Eighteen residues of context: a helical minibinder on a DUF3013 family proteinThe target is a DUF3013 family protein from Agrilactobacillus, and the sequence used here may be a single domain of it. DUF marks a domain of unknown function. The binder is a minibinder, a small single-chain protein whose strand 4 and two helices are the parts that matter here.

Target sequence: MKAQTFDDYLFQGIQKLDFDGNIELNWDKEAHVFELNFTIQVENAQHTALEWETDGTTEPLKDTDVVNYDDGVLFYDQTRINGQDYADDYLTILPFDGKKGISKAILNAFLANLQDVLNDGESDLMDFLDKDNTEEIFVLKWNQPRFERYLAAQPEANNSLLPYPKY

Starting binder sequence: MSKLVGVFEYSGPDGYLYIEARREGDEILVHVILETSSGSIELSAKVKSNKEKRSVLFKVLDEAKKLKDLTSKERRILKRELKDILFSE

Backbone model:
Amino acid sequence: MKAQTFDDYLFQGIQKLDFDGNIELNWDKEAHVFELNFTIQVENAQHTALEWETDGTTEPLKDTDVVNYDDGVLFYDQTRINGQDYADDYLTILPFDGKKGISKAILNAFLANLQDVLNDGESDLMDFLDKDNTEEIFVLKWNQPRFERYLAAQPEANNSLLPYPKY
Amino acid sequence: MSKLVGVFEYSGPDGYLYIEARREGDEILVHVILETSSGSIELSAKVKSNKEKRSVLFKVLDEAKKLKDLTSKERRILKRELKDILFSE
């Protein structure tokens, strides 16, 4: 009987998230990484009377009915690369060991925190698009202390490791 | 008279990205070119407020999704560099 790999476990957990947007889990086998990419989509409560110029013609920028915010999570093999070199490009980064894998506890805590990040992110993005928001840009936040609390709450049975998949 | 705020050019494996912004009085004129083998986008906008800058950022990123040949890396580069140019001080 083939053991469950951590990407299979993670994929199943992603399917259980209460989230209407797109989430994809992609494996870069050569780099020994997985990228979890997602899109937060909210209704565009504000419309700017903005115009584009194309081919010498000025036309209204068609305000979209929705705003899409893309972000991602990098799962990396800590025995091969230093994930910190890429940290600024992702919501968060998570190390695994290419030979030993990663614990169910870490994946469970990740999924629990991601659910909160997605819920908070949708609300925060909607608030950001409000006219009263003075911030220049929206940046999704991971909330590392909350992740750590979720991890600490995991039962010891979940310290078992799920392996990195074989190709 | 316009003043160059920033410029960025990138030739990736699947796409070409060009961003230029110039200040014209109290406005910033931003020009974006995205080119792939399957399509291209070229646009300009004049923006004053942070809300308008955000609208351009979101719209460009949304239009970039139509260029299916762009890689995730190229999309992250576009997001980072356009943000930096639009909101540079």

The site on the target combines strands, a helix and loops. Its strands contribute N37, T39, E51 to T54 and V66 to G72, its helix contributes L125, F128 and L129, and its loops include N44 to L50, D55, L61, D89 to L91 and K131 to V139. Greasy residues such as W52, V67, F128 and I137 sit among acidic ones such as D55, D70, D71, D89, E135 and E136. Everything below, structures and binding effects alike, is computed from how a structure prediction model judged the interface; nothing has been measured. The model does not settle on a placement for the starting design, so its contacts cannot be read. It serves as the first working design.

Looking at S44→R, in strand 4 of the binder, the predicted binding verdict is neutral. The substitution trades a small polar side chain for a long, positively charged one. Neither version is placed reliably against the target, so there are no contacts to explain the result. The working design keeps S44.

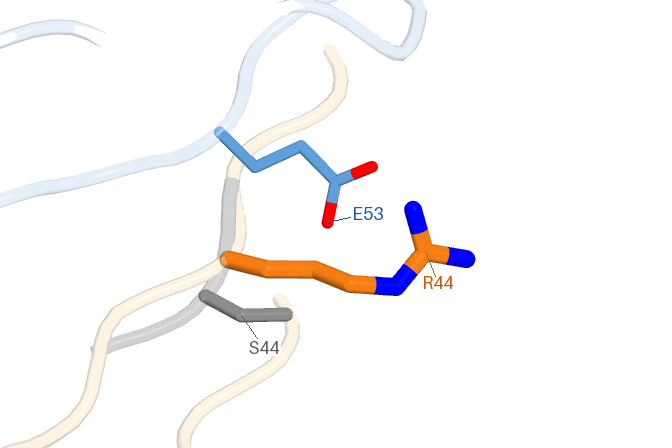
S44→R in close-up, with the old side chain in gray, the new one in orange and target residue E53 in blue. Only one of the repeated predictions is pictured each time, with dashes for its possible hydrogen bonds; a bond that most other predictions lack is treated as absent in the text.

Note: V56→F, in helix 1 of the binder, is expected to weaken the complex with the target. The new side chain is larger and aromatic, but again neither version has a dependable position on the target. The contacts therefore offer no reason for the loss, and V56 stays.

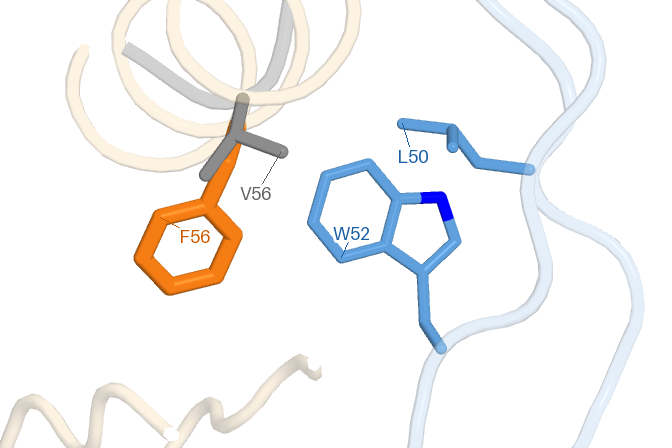
V56→F in close-up, with target residues L50 and W52.

Swapping in K59→N + D62→P + E89→Q will, by prediction, leave the binder a weaker binder of the target. The first two positions are in helix 1 and the third is in the loop at the end of the chain. Contacts are unreadable before and after. Proline fits poorly inside a helix, so D62→P may be part of the problem, but the substitutions were made together and none can be singled out. The working design is unchanged.

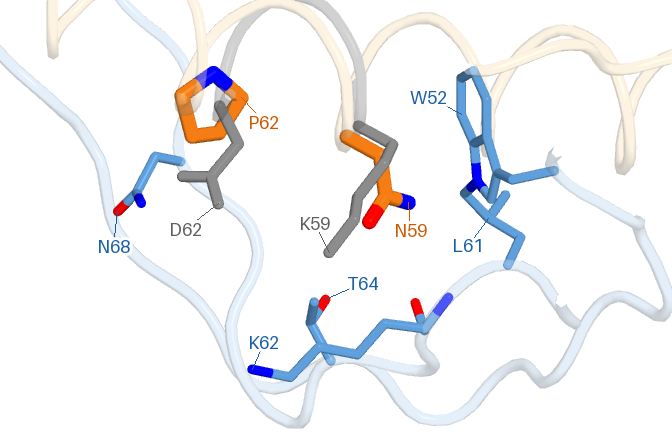
K59→N and D62→P in close-up, with target residues W52, L61, K62, T64 and N68.

When K51→A + R54→K + V60→M, all in helix 1, is introduced into the working design, predicted binding to the target is improved. Contacts can now be read. The side chain of K54 hydrogen-bonds to the backbone of the target's F128 and E135 and lies against F128, M60 rests on W52, and A51 only grazes Q46 and T48. A plausible reading is that K54 and M60 help most, since alanine does so little, but the trial does not separate them. This variant becomes the working design.

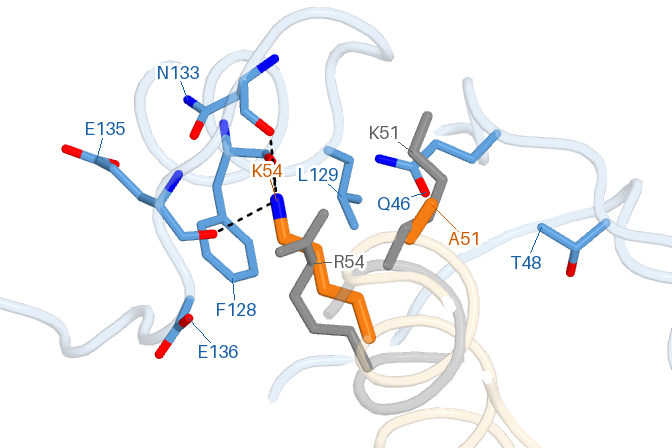
R54→K and K51→A in close-up, with target residues Q46, T48, F128, L129, N133, E135 and E136.

Evaluated: K83→E, in helix 2. This binder is predicted to bind much more strongly than the working design. The substitution reverses a charge, yet the residue touches the target's I137 both before and after. Elsewhere, S72 gains a hydrogen bond to N37, while K79 loses one to the backbone of D70. These small exchanges do not account for so large a gain, and the reason stays open. E83 is carried forward.

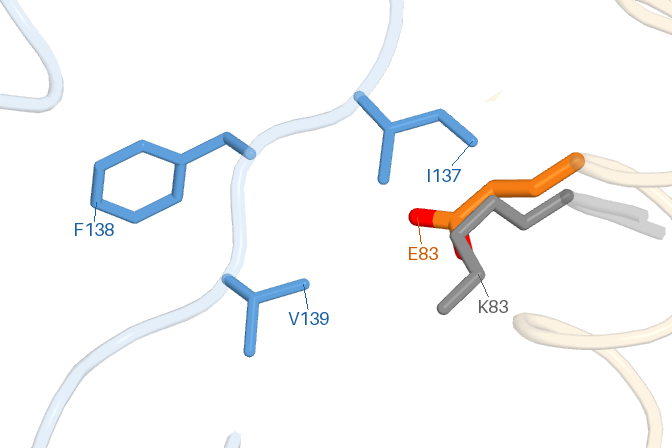
K83→E in close-up, with target residues I137, F138 and V139.

Looking at L43→Q + S55→L + D62→N, the predicted binding verdict is unfavorable. In strand 4, L43 lies against the target's W52 and T54; Q43 keeps only W52. In helix 1, L55 makes fuller contact with T48 and L50 than S55 did, and N62 keeps the hydrogen bond to N68. F58 also reaches L125, but S72 loses its hydrogen bond to N37 and R80 its salt bridge with D89. Putting a polar side chain at 43 may contribute to the loss, though the combination hides each share. The working design stands.

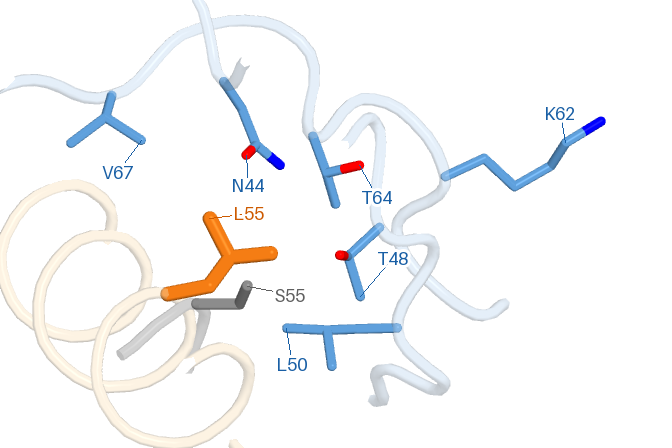
S55→L in close-up, with target residues N44, T48, L50, K62, T64 and V67.

Note: K54→Q, in helix 1, is expected to weaken the complex with the target. K54 hydrogen-bonds to the backbone of F128, N133 and E135 and also lies against F128. Q54 still touches F128 and adds I137, but its only hydrogen bond is to the backbone of F138. F58 loses F128 and L129, and E52 loses T48, despite new contacts from K79 to Y69 and D70 and from F87 to I137. The likely reason is that the shorter, uncharged glutamine cannot replace lysine's hydrogen bonds. K54 stays.

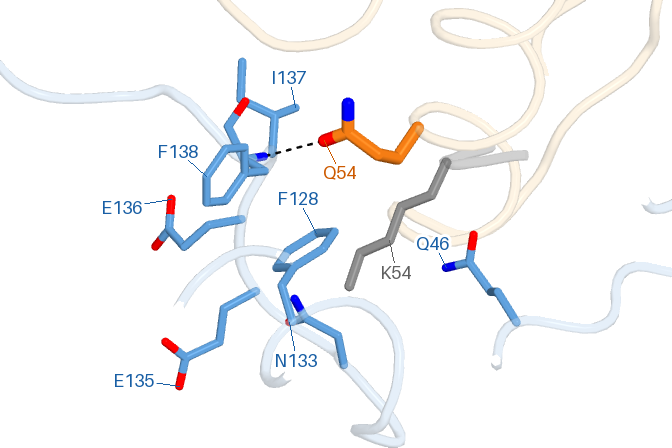
K54→Q in close-up, with target residues Q46, F128, N133, E135, E136, I137 and F138.

Swapping in F58→Q, also in helix 1, will, by prediction, leave the binder a much weaker binder of the target. F58 sits among the target's V67, Y69, F128 and L129, while Q58 touches only V67. Nearby, K54 loses its bond to N133, M60 leaves W52 and D62 lets go of N68. The inference is simple: a polar side chain is a poor substitute for an aromatic one in a largely greasy pocket. F58 is kept.

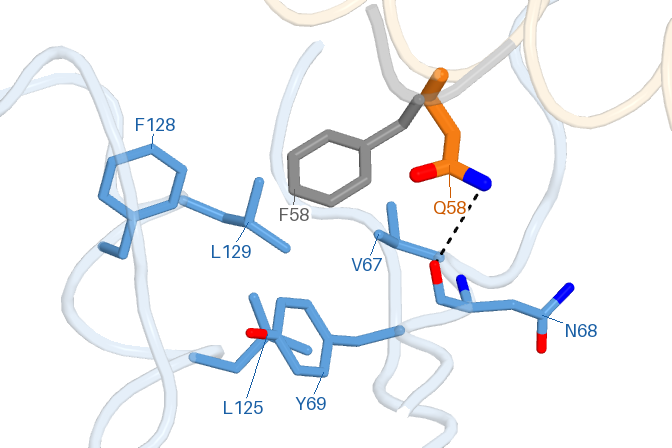
F58→Q in close-up, with target residues V67, N68, Y69, L125, F128 and L129.

When F87→R, near the end of helix 2, is introduced into the working design, predicted binding to the target is weakened. F87 rests against E136; R87 moves to I137 and forms no salt bridge with the target. N50 gains hydrogen bonds to the backbone of T134 and E135 and touches E136. Losing an aromatic surface may matter here, but the contacts alone do not clearly explain the drop. The working design keeps F87.

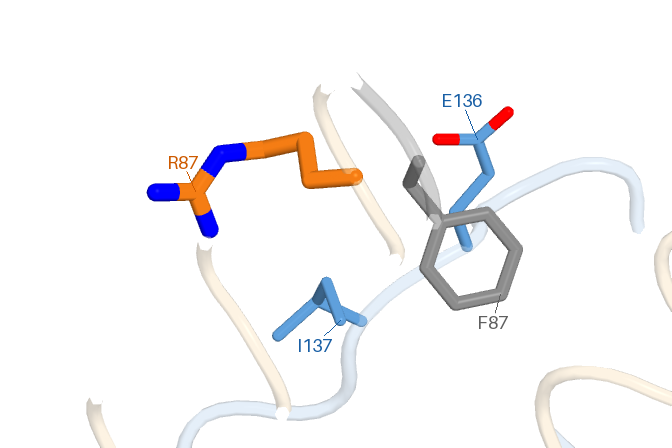
F87→R in close-up, with target residues E136 and I137.

Evaluated: S44→Y + K54→F + E63→L. This binder is predicted to bind much more weakly than the working design. In strand 4, Y44 keeps the backbone pairing with the target's E53 but loses S44's additional hydrogen bond to it. In helix 1, F54 gathers F128, I137 and F138 but gives up all of K54's hydrogen bonds, and L63 loses the contact E63 had with W52. The whole pose shifts, and E42 loses its backbone hydrogen bonds with D55. Loss of lysine's polar contacts is one likely factor, but the shares cannot be separated. The working design is unchanged.

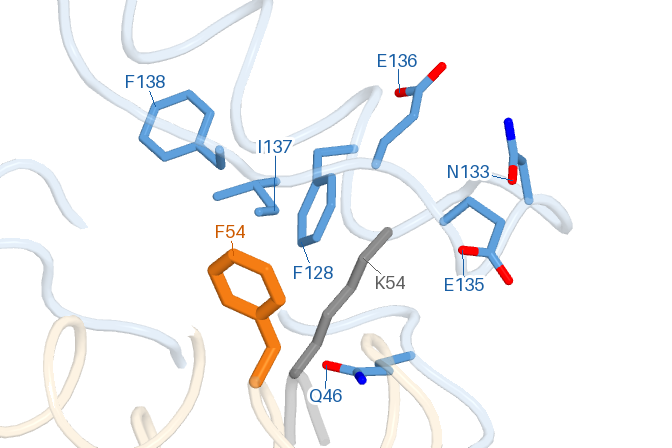
K54→F in close-up, with target residues Q46, F128, N133, E135, E136, I137 and F138.

Looking at A51→L + S55→L + R76→K, the predicted binding verdict is strongly favorable. In helix 1, A51 had only grazed Q46 and T48, whereas L51 lies against Q46, L129 and K131. L55 now covers N44 and T48, where S55 made slight contact with T48 and L50. In helix 2, K76 keeps the hydrogen bond to the backbone of D89 but drops R76's contact with Y90. F58 gains L125, while E52, S72 and K79 each lose a contact. The larger, greasy side chains at 51 and 55 probably help by filling space, though the trial does not isolate them. This variant becomes the working design.

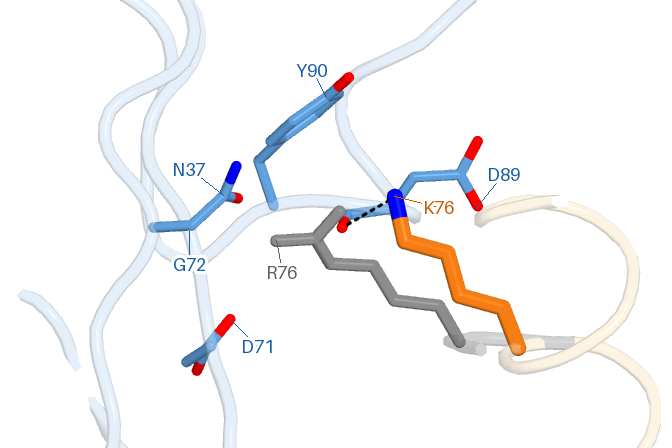
R76→K in close-up, with target residues N37, D71, G72, D89 and Y90.

Note: L55→T + E83→I + F87→H is expected to weaken the complex with the target severely. T55 leaves N44 and T48 and touches L61 instead, and L51 loses L129. In helix 2, I83 keeps the contact with I137, and H87 stays on E136 while adding a hydrogen bond to its backbone. N50 also gains contacts with T134 and E136. The smaller, more polar threonine may undo part of the helix 1 packing, but the combination leaves the cause unsettled. The working design stands.

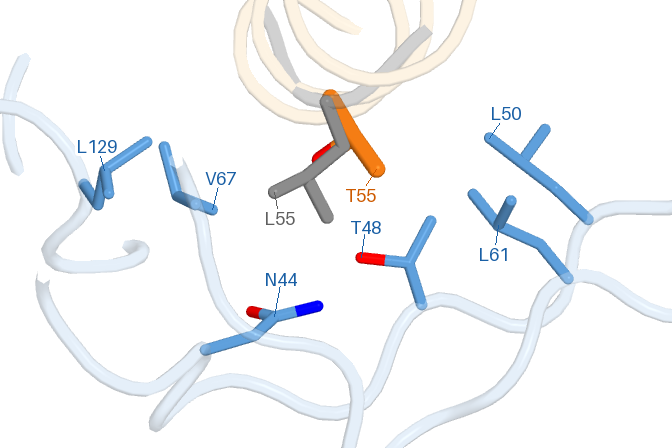
L55→T in close-up, with target residues N44, T48, L50, L61, V67 and L129.

Swapping in E42→R + L43→V + K54→Q will, by prediction, leave the binder an equally good binder of the target. In strand 4, E42 places a negative charge near the target's D55; R42 removes that clash and pairs with D55 through the backbone. V43 touches T54 as well as W52. Q54 again loses lysine's hydrogen bonds, keeping F128 and gaining I137 and F138. S49 and N50 pick up contacts around T134 and E135, while L51 and L55 lose some of theirs. Relief of like charges may offset the cost at 54, but that is only an inference. Nothing is carried forward.

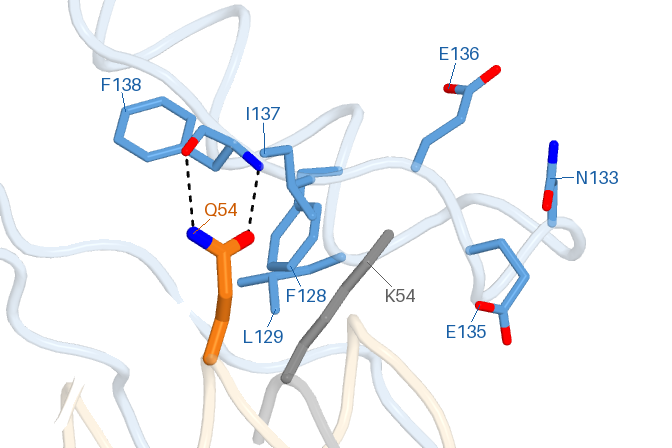
K54→Q in close-up, with target residues F128, L129, N133, E135, E136, I137 and F138.

When R75→Y, in helix 2, is introduced into the working design, predicted binding to the target is left essentially unchanged. R75 has no lasting contact with the target, and Y75 merely brushes D70. K65 comes to rest on D70, but D62 also moves close to it, setting two negative charges near each other. So little changes at the position itself that a neutral result is unsurprising. R75 stays.

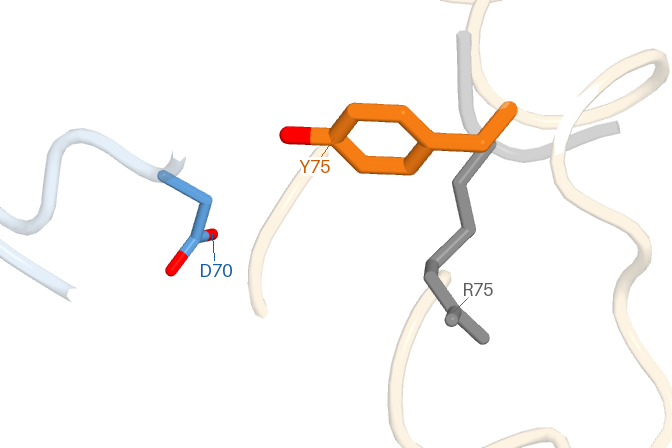
R75→Y in close-up, with target residue D70.

Evaluated: F58→G + D62→N + K76→W. This binder is predicted to bind much more weakly than the working design. F58 had been surrounded by V67, Y69, L125, F128 and L129; D62 had held N68, and K76 had held the backbone of D89. With the substitutions in place, the model no longer finds a dependable placement, so no new contacts can be read. Glycine has no side chain to fill the greasy pocket, which probably contributes, but the other changes may too. The working design is retained.

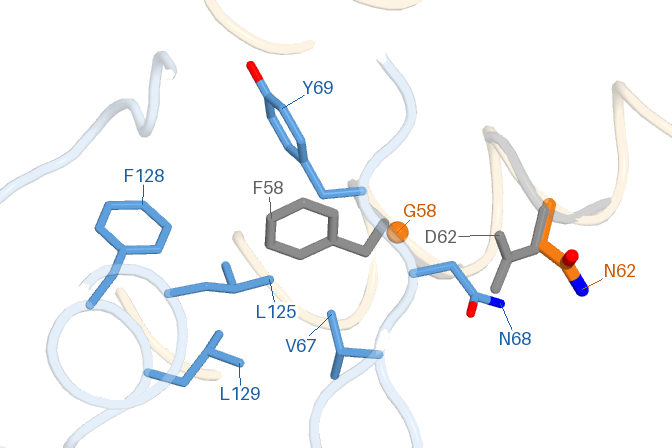
F58→G and D62→N in close-up, with the variant laid onto the earlier design's pose and target residues V67, N68, Y69, L125, F128 and L129.

Looking at K54→Y, in helix 1, the predicted binding verdict is strongly unfavorable. Y54 lies against F128, I137 and F138 and hydrogen-bonds to the backbone of F138, but K54's bonds to F128, N133 and E135 are gone. L51 loses Q46 and K131, and F58 loses L125, while S72 and K76 gain contacts with E35 and Y90. The extra aromatic contact apparently does not repay the loss of lysine's charge and hydrogen bonds. K54 remains.

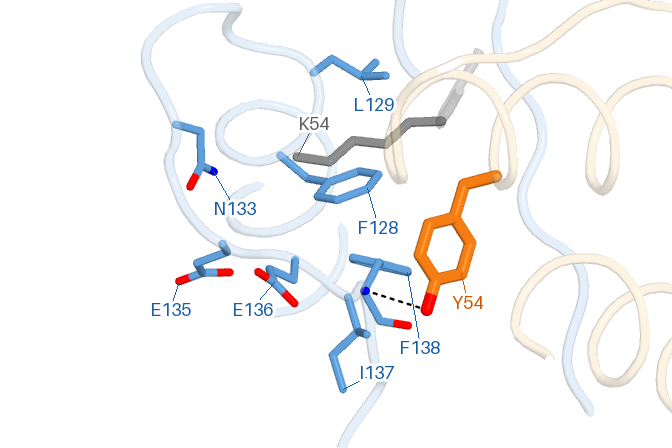
K54→Y in close-up, with target residues F128, L129, N133, E135, E136, I137 and F138.

Note: S72→L, at the start of helix 2, is expected to strengthen the complex with the target. S72 had no lasting contact in the working design, whereas L72 lies against D70 and D71. K65 gains a hydrogen bond to T39 and contact with D70, and K73 reaches D89, although M60 loses W52. Leucine offers no charge to these acidic neighbors, so its benefit more likely comes from size and from the lysine contacts that appear alongside it. This variant becomes the working design.

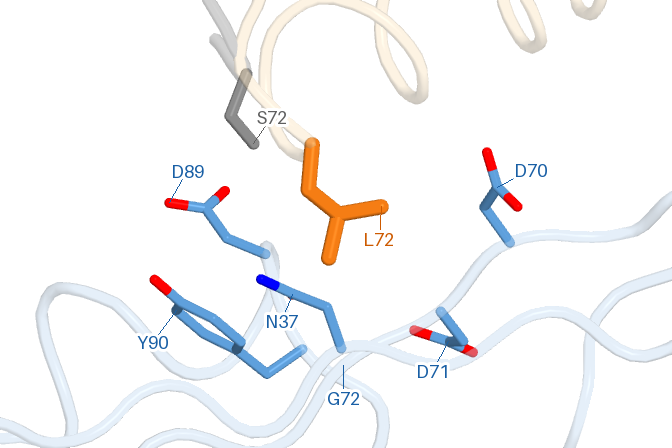
S72→L in close-up, with target residues N37, D70, D71, G72, D89 and Y90.

Swapping in L51→A + L55→A + M60→Y will, by prediction, leave the binder a weaker binder of the target. A51 gives up Q46, L129 and K131 for a slight touch on T48, and A55 has only faint contact with T48 and L50. Y60 sits more firmly on W52 than M60 did, and V56 gains L50, but K59 loses its hydrogen bond to the backbone of V66. Shrinking the leucines probably costs more than tyrosine returns, though the changes came together. The working design is unchanged.

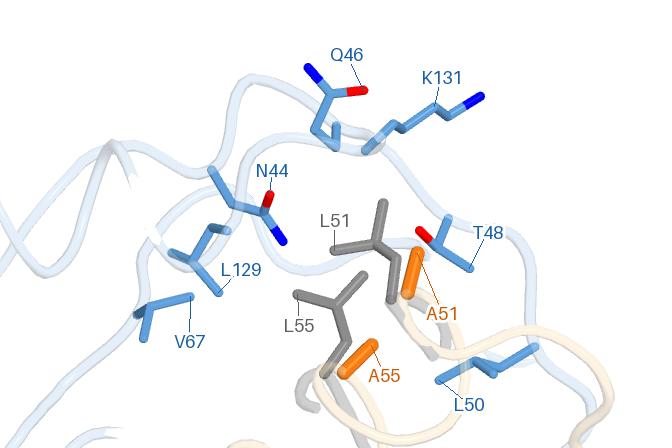
L51→A and L55→A in close-up, with target residues N44, Q46, T48, L50, V67, L129 and K131.

The best design overall is therefore the one that gained S72→L, and it is predicted to bind far better than the starting binder. It differs from the start by K51→L, R54→K, S55→L, V60→M, S72→L, R76→K and K83→E.

Final binder sequence: MSKLVGVFEYSGPDGYLYIEARREGDEILVHVILETSSGSIELSAKVKSNLEKKLVLFKMLDEAKKLKDLTLKERKILKRELEDILFSE

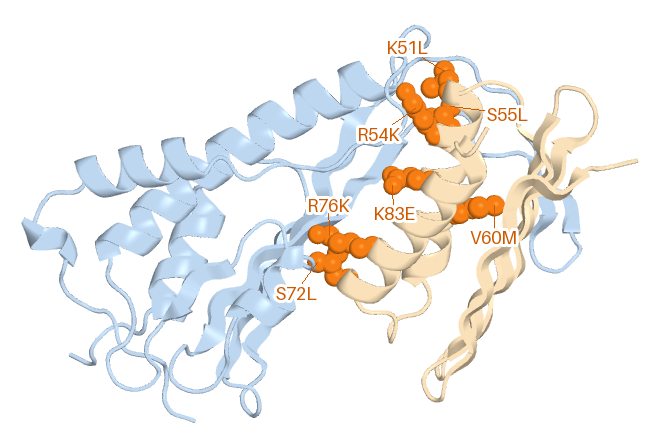
The whole final complex, with the target in pale blue, the binder in pale orange and the side chains that differ from the start shown as orange spheres.

What this target wants, as far as the predictions go, is a greasy anchor flanked by well-placed positive charge. The anchor is F58 in helix 1, set among V67, L125, F128 and L129. Glutamine there is predicted to be very costly on its own, and glycine appears in a variant that fails badly, so the predictions favor keeping a large aromatic side chain.

Position 54 favors lysine, which reaches the backbone of F128, N133 and E135. Glutamine and tyrosine each weaken predicted binding when tried alone, and phenylalanine appears in a much weaker combination. Glutamine was tolerated only alongside changes at 42 and 43, so its cost may depend on its surroundings.

Positions 51 and 55 appear to favor leucine over small or polar side chains, though they were always changed in company, and L55 also occurs in one weaker combination. At 72, leucine gains over serine by itself. Around it, K65, R75 and K76 form salt bridges with D70 or D71, and K73 does so with D89, which suits an acidic patch.

In helix 2, glutamate at 83 is strongly favored over lysine for reasons the contacts do not show, and phenylalanine at 87 is favored over arginine. Position 75 tolerates tyrosine. In strand 4, E42 and S44 pair with the target through the backbone, and a greasy residue at 43 looks safer than glutamine, though that was tested only in combination. The predictions favor avoiding polar replacements at 58, trading away the lysine at 54 for aromatic contact, and shrinking the leucines of helix 1.